A minibinder against a Desulfobotulus PilZ domain

The starting design is a 94-residue minibinder that lays its first strand against a strand of the target, a PilZ domain-containing protein from Desulfobotulus. All structures and outcomes here come from computational modelling of the interface, not from measurement.

Target: MIRENRKWPRVYFSAKDEVAGEIRIKEELIFSARVLNISEGGLALSLETEPETSFKRGDRFQLKALKGKEMLVLTAPAVMEVRWVTVYEGFKKTGLGCAFLYMIPPDRNRIRRFMEKC

Starting design: MMTVEEVAKKHEAVFKKKGLTVFLMPEDDDDDDEEIKYLRVEAENGNIVLFNPNGEDSPVIVSGPNEDKIKVKSKKLEDMTPEELEKLLEKVFK

Predicted structure:
Amino acid sequence: MIRENRKWPRVYFSAKDEVAGEIRIKEELIFSARVLNISEGGLALSLETEPETSFKRGDRFQLKALKGKEMLVLTAPAVMEVRWVTVYEGFKKTGLGCAFLYMIPPDRNRIRRFMEKC
Amino acid sequence: MMTVEEVAKKHEAVFKKKGLTVFLMPEDDDDDDEEIKYLRVEAENGNIVLFNPNGEDSPVIVSGPNEDKIKVKSKKLEDMTPEELEKLLEKVFK
């Protein structure tokens, strides 16, 4: 049963919505990852599984922007922390569940509005 | 009783035959609970269906602009034959 008493409502994005997050790792790497869903508390990312790349719980990223029908550039990068990692080898997909650790209040409002327009 | 991952692997060939992509999903993205709770199944046209393979009230259709969530009562995915699953998938992804 999909959990009905969630703390935050979820917005689900299909592949056709083309919603992506622009992510910075403090090691100067910037990458784009597909966003599967988003809430006020966090988001799920999807990446193609690559042999040289691994992620683990506790890894921290900065969310710089959300790209969808419109580009949402955050005023200050939000800090996210990986809370789970899934790998489905048969589909070559790596999933990352990320919690927002830091986000300034104006950007939280922008995220909420982004969710409402989807 | 099979885990969600085991059910997904049991039926992987059917999902691929129907052109569907499967994601293994814990319940919440901002929670430390890593246990896989459901399957997110996605068609090429963008339609999304969520399956709790061990529950009676799976699947849940999450369709685009209308945002209607449609619950389809079915038996557990772990108990389905490939043919039964194909029929269910044709119904929920039509």

The binder's first helix meets target Y88 and F91, while its first strand, V22 to P26, covers target L36, W84 and T86. An acidic loop follows, facing target R3, R6, R10, R57 and R83. Later binder strands reach the target's N-terminal stretch and R34. This design is the first lead, and every substitution is made in the current lead.

1. What does D29->Q/E67->K do in two binder loops? Prediction: computed binding goes up. D29 forms a salt bridge with target R10 and bonds to the backbone of target A44 and C98. The longer, neutral Q29 instead hydrogen-bonds to target N37 and lies against G42, L43, G97 and C98, while binder D28 loses its bridges to target R3 and R6. Position 67 makes no lasting contact either way, so Q29 is the likelier cause, though it is not tested alone. Both substitutions are carried forward.

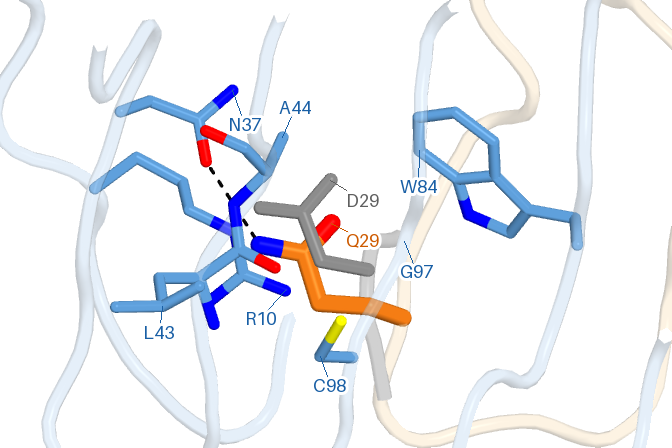
D29->Q near target R10, N37, L43 and C98, with the old side chain gray, the new one orange and target residues blue. These views use one predicted model apiece and draw its polar contacts as dashes; the text follows the consensus of the predictions, so the two can differ.

2. How does P26->M fare at the end of the binder's first strand? Prediction: it is computed to be favorable. Proline touches target W84 and T86. Methionine keeps only the W84 contact but adds a backbone hydrogen bond to it. Proline has no backbone NH to donate, so replacing it plausibly extends the strand pairing. This design becomes the current lead.

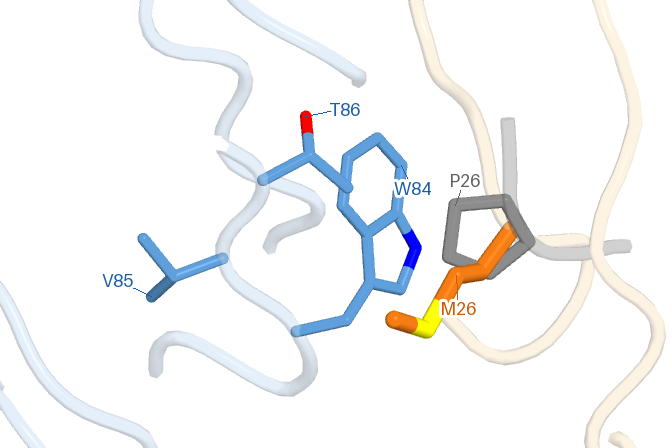
P26->M beside target W84, V85 and T86.

3. What follows from E42->D, a shorter acid on the binder's second strand? Prediction: computed binding holds level, and the lead stays. Glutamate touches target S14, hydrogen-bonds to the A15 backbone and pairs with R34. Aspartate retains only the salt bridge, suggesting that charge matters more here than reach.

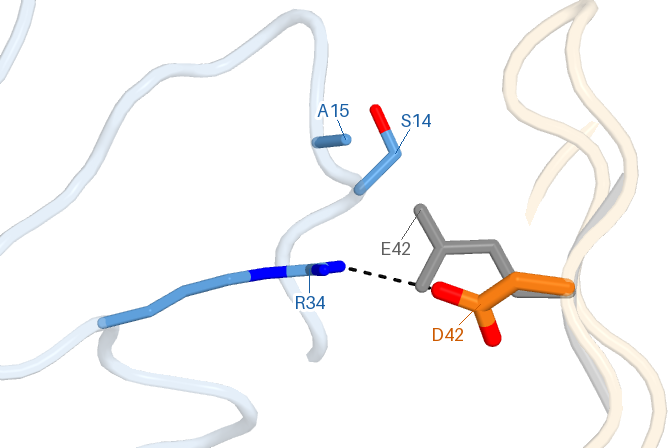
E42->D with target S14, A15 and R34.

4. What happens with E35->L in the binder's acidic loop? Prediction: there is no appreciable change, and the lead stands. The salt bridge to target R57 disappears, and leucine only grazes target R83 and W84. That bridge may be worth little, as is common for exposed charge pairs.

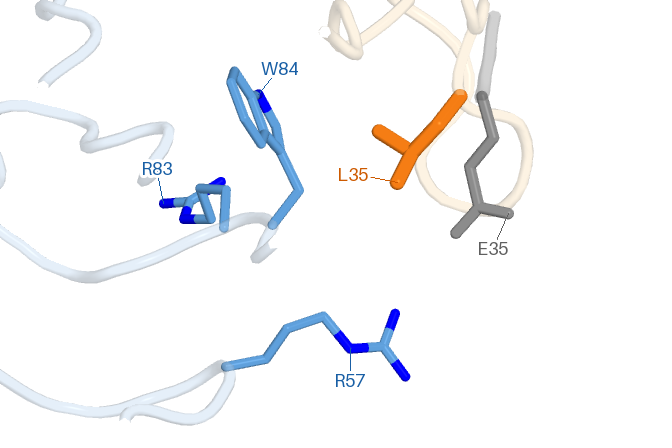
E35->L near target R57, R83 and W84.

5. Does E44->D, in the loop after the binder's second strand, matter? Prediction: the effect is computed to be neutral, so it is not kept. Both acids merely brush target K16, leaving little for a shorter side chain to alter.

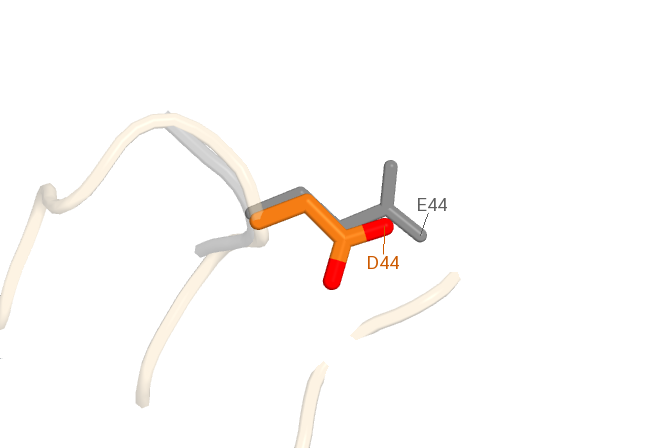
E44->D, with no target residue close enough to draw.

6. What about A8->Y/E27->A, in the binder's first helix and acidic loop? Prediction: the design matches the current lead without replacing it. Y8 trades alanine's contact with target Y88 for a hydrogen bond to target E89, and binder E12 also lets go of Y88. A27 loses the salt bridges to target R6 and R10 but keeps a backbone bond to R10. New contacts, including binder D68 with target R3, may compensate.

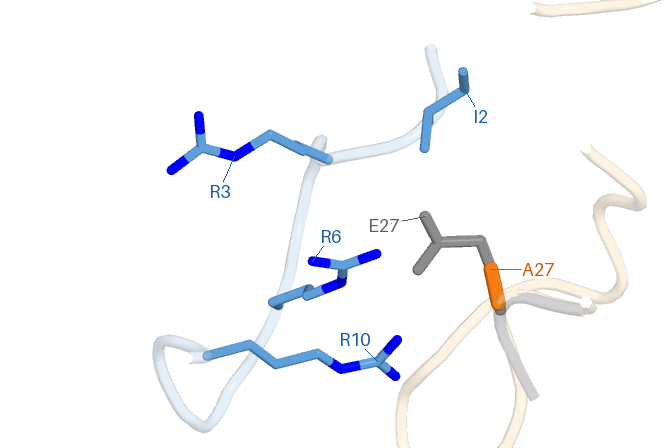
E27->A with target I2, R3, R6 and R10.

7. How does E42->R/V60->A, on the binder's second and fourth strands, turn out? Prediction: computed binding goes down sharply, and the design is dropped. Originally E42 pairs with target R34 and V60 lies at the fringe of target I2. The new complex cannot be placed reliably, so its contacts are unknown. Repulsion between R42 and target R34 is plausible, but the smaller residue at 60 could also disturb the binder's fold.

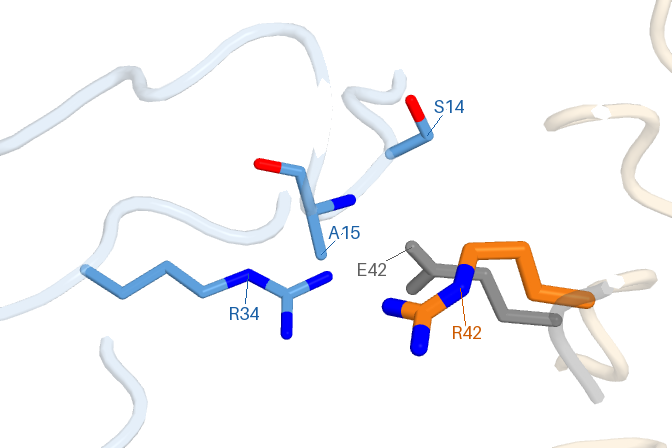
E42->R with target S14, A15 and R34.

8. What comes of L20->I/E35->I in two binder loops? Prediction: computed binding is essentially unchanged, and so is the lead. Either residue at 20 only skims target F91. I35 gives up the bridge to target R57 and finds no regular partner, again suggesting that the bridge is dispensable.

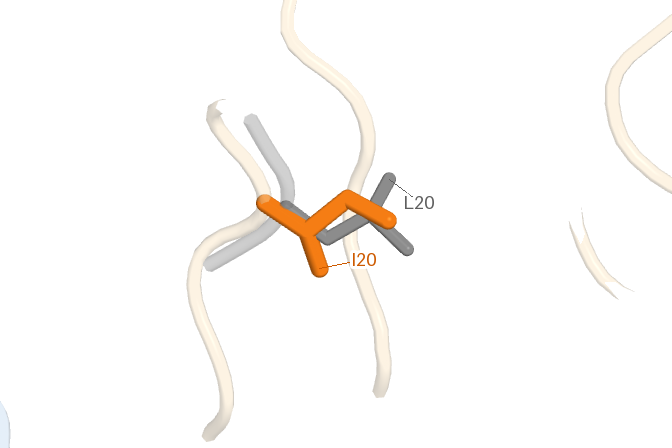
L20->I, with no target residue close enough to draw.

9. What does L50->E do on the binder's third strand? Prediction: it is computed to be neither favorable nor unfavorable, and is not retained. Leucine rests against target I2 and Y12. Glutamate keeps Y12 and forms salt bridges with target R3 and R6. The cost of pulling a charge from water, and lost contacts such as binder L24 with target Y88, may cancel the gain.

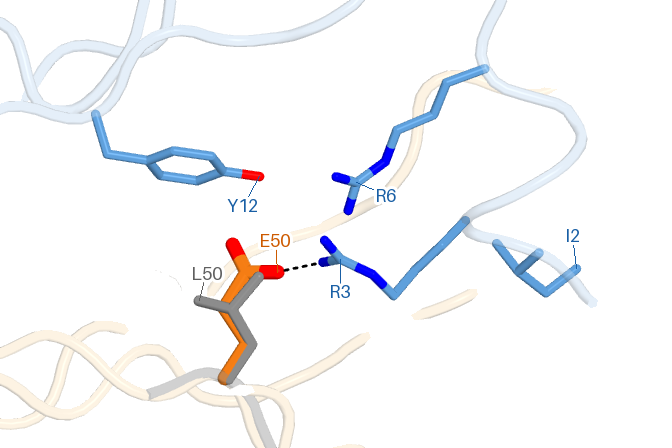
L50->E among target I2, R3, R6 and Y12.

10. How does the binder's loop respond to E35->P? Prediction: computed binding stays about where it was, as does the lead. Proline loses the bridge to target R57 and makes no lasting contact, and binder Q29 loses its bond to target N37. The loop seems able to absorb a more rigid backbone.

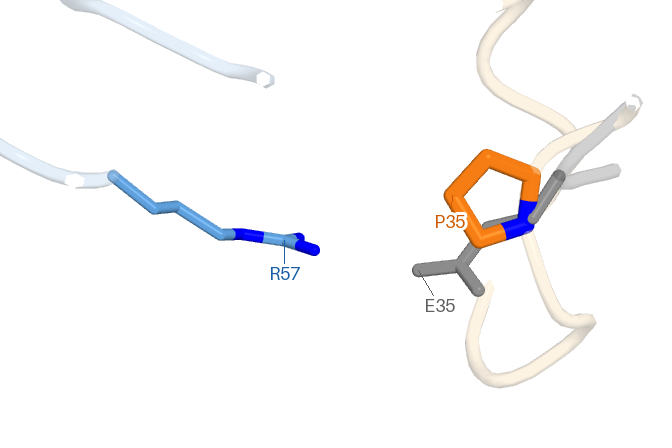
E35->P near target R57.

11. And E42->M/V60->L, two hydrophobic replacements on binder strands? Prediction: the pair is computed to be strongly unfavorable and is discarded. M42 touches target S14 and A15 but loses the A15 backbone bond and the R34 salt bridge. L60, like valine, scarcely reaches target I2. Together with designs 3 and 7, this points to a need for an acid at 42, although both large drops also involve position 60.

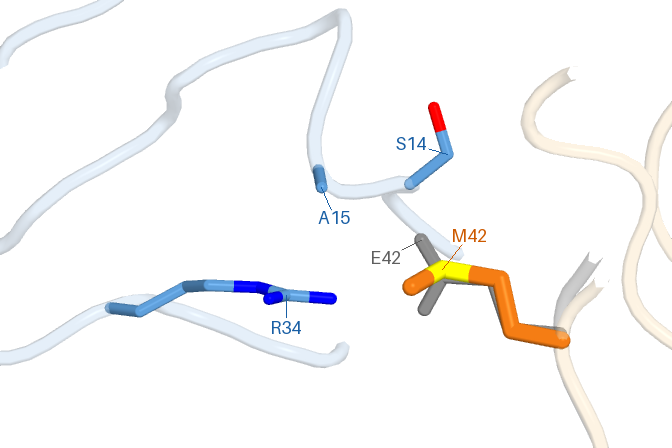
E42->M with target S14, A15 and R34.

12. What is the effect of I36->V/E44->K in the binder's loops? Prediction: computed binding hardly moves, and the lead remains. Isoleucine contacts target M1 and R3, whereas the smaller valine only brushes M1. K44 stays at the margin of target K16, probably too loosely engaged for the charge reversal to count.

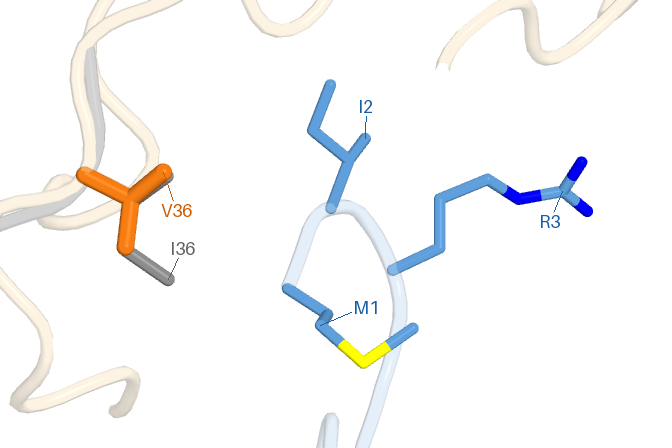
I36->V near target M1, I2 and R3.

13. What if E44->Q removes that binder position's charge? Prediction: the result is computed to be level with the current lead, which stays. Glutamine, like glutamate, makes only glancing contact with target K16. Acidic, basic and neutral residues all appear tolerated.

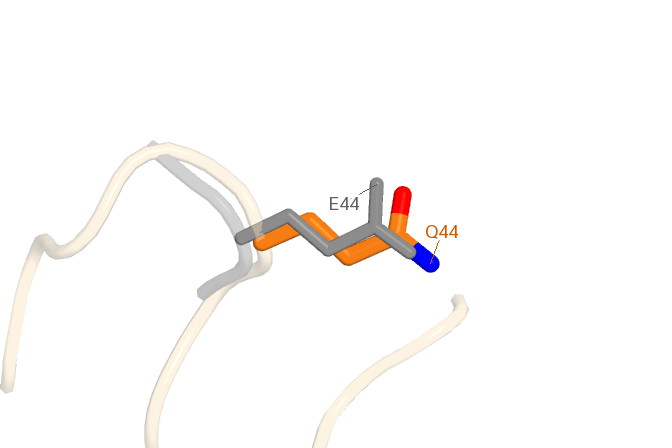
E44->Q, with no target residue close enough to draw.

14. Where does the charge reversal E35->R leave the binder? Prediction: computed binding shows no real shift, so the lead is retained. The bridge to target R57 goes, and arginine settles on no other target residue. A flexible side chain can presumably turn away from the like charge.

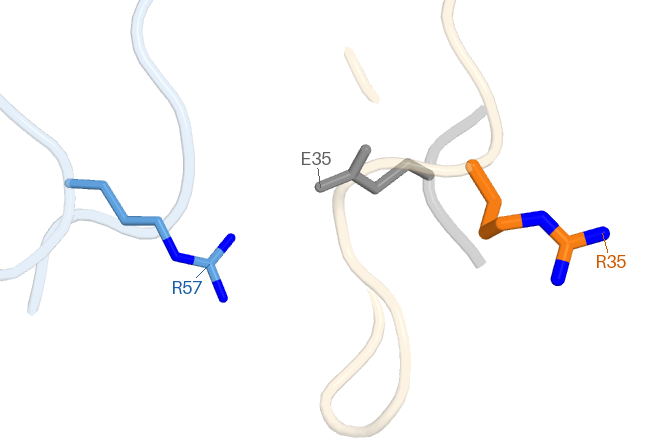
E35->R near target R57.

15. What happens when D30->I puts a hydrophobic residue in the binder's acidic loop? Prediction: it is computed to be neutral and is not adopted. Aspartate pairs with target R10, hydrogen-bonds to S39 and touches G41, while isoleucine holds no persistent contact. Binder D68 gains a bridge to target R3, but the contacts do not fully explain why the losses cost so little.

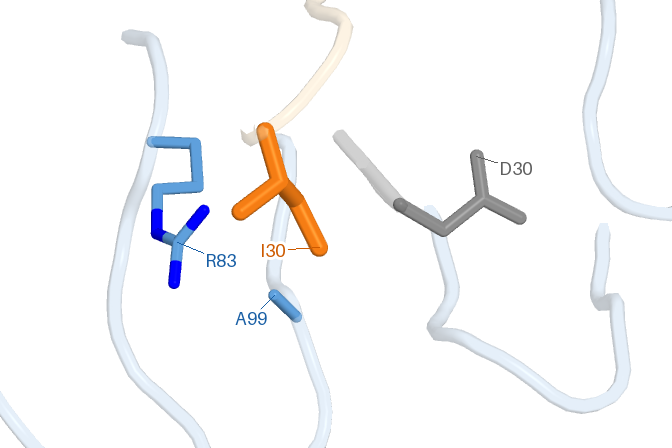
D30->I near target R83 and A99, with the old binder laid onto the new pose.

16. How does F23->L/E35->V, in the binder's first strand and acidic loop, compare? Prediction: computed binding goes down, and the lead is kept. F23 lies against target L36, S46 and K93, and the smaller leucine no longer reaches S46. V35 loses the bridge to target R57, and binder E12 loses a contact with target Y88. Since other replacements at 35 are tolerated, the missing aromatic ring is the likelier cause, though it is not isolated.

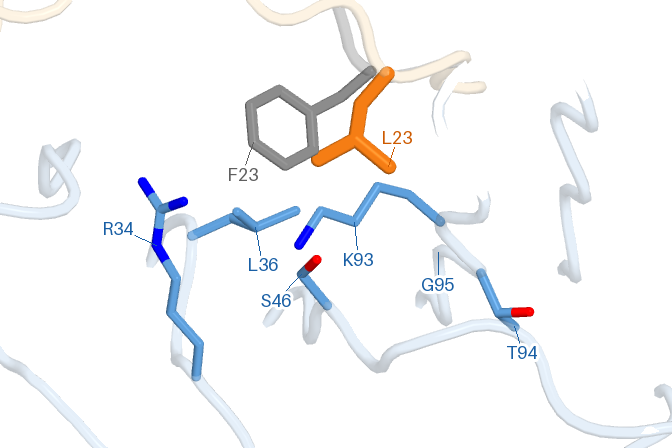
F23->L among target R34, L36, S46 and K93.

The best overall is design 2, carrying P26->M/D29->Q/E67->K. It is predicted to bind better than the start, with a confidently modelled interface.

Final design: MMTVEEVAKKHEAVFKKKGLTVFLMMEDQDDDDEEIKYLRVEAENGNIVLFNPNGEDSPVIVSGPNKDKIKVKSKKLEDMTPEELEKLLEKVFK

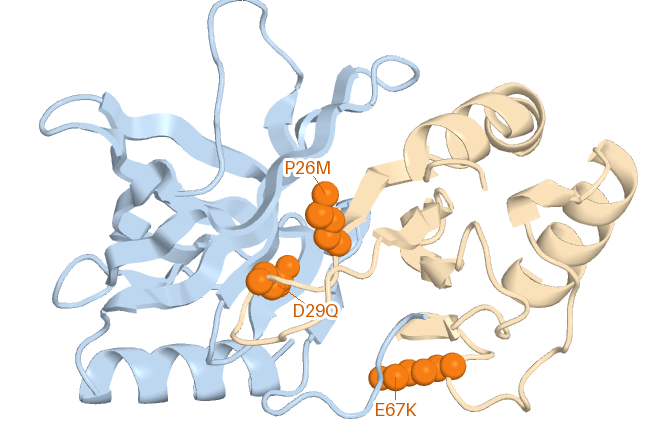
The final complex, with the target pale blue, the binder pale orange and side chains that differ from the start as orange spheres.

The predictions favor a binder whose first strand makes backbone bonds to target T86 and W84 through positions 24 and 26, with methionine preferred to proline at 26. Hydrophobic V22, F23, L24 and M25 cover the target surface around L36, W84, Y88 and F91, and the ring at 23 appears worth keeping. Binder A8, E12 and K16 hold the target's Y88 to F91 stretch. The models also lean toward glutamine at binder 29, near target N37, and an acid at binder 42, facing target R34, though the evidence for Q29 and against losing that acid comes from paired substitutions.

Binder positions 35 and 44 accept varied side chains, and extra salt bridges from position 50 bring no predicted gain. The predictions argue against restoring proline at 26 and, more tentatively, against shrinking F23 or removing the acid at 42, especially while also altering V60.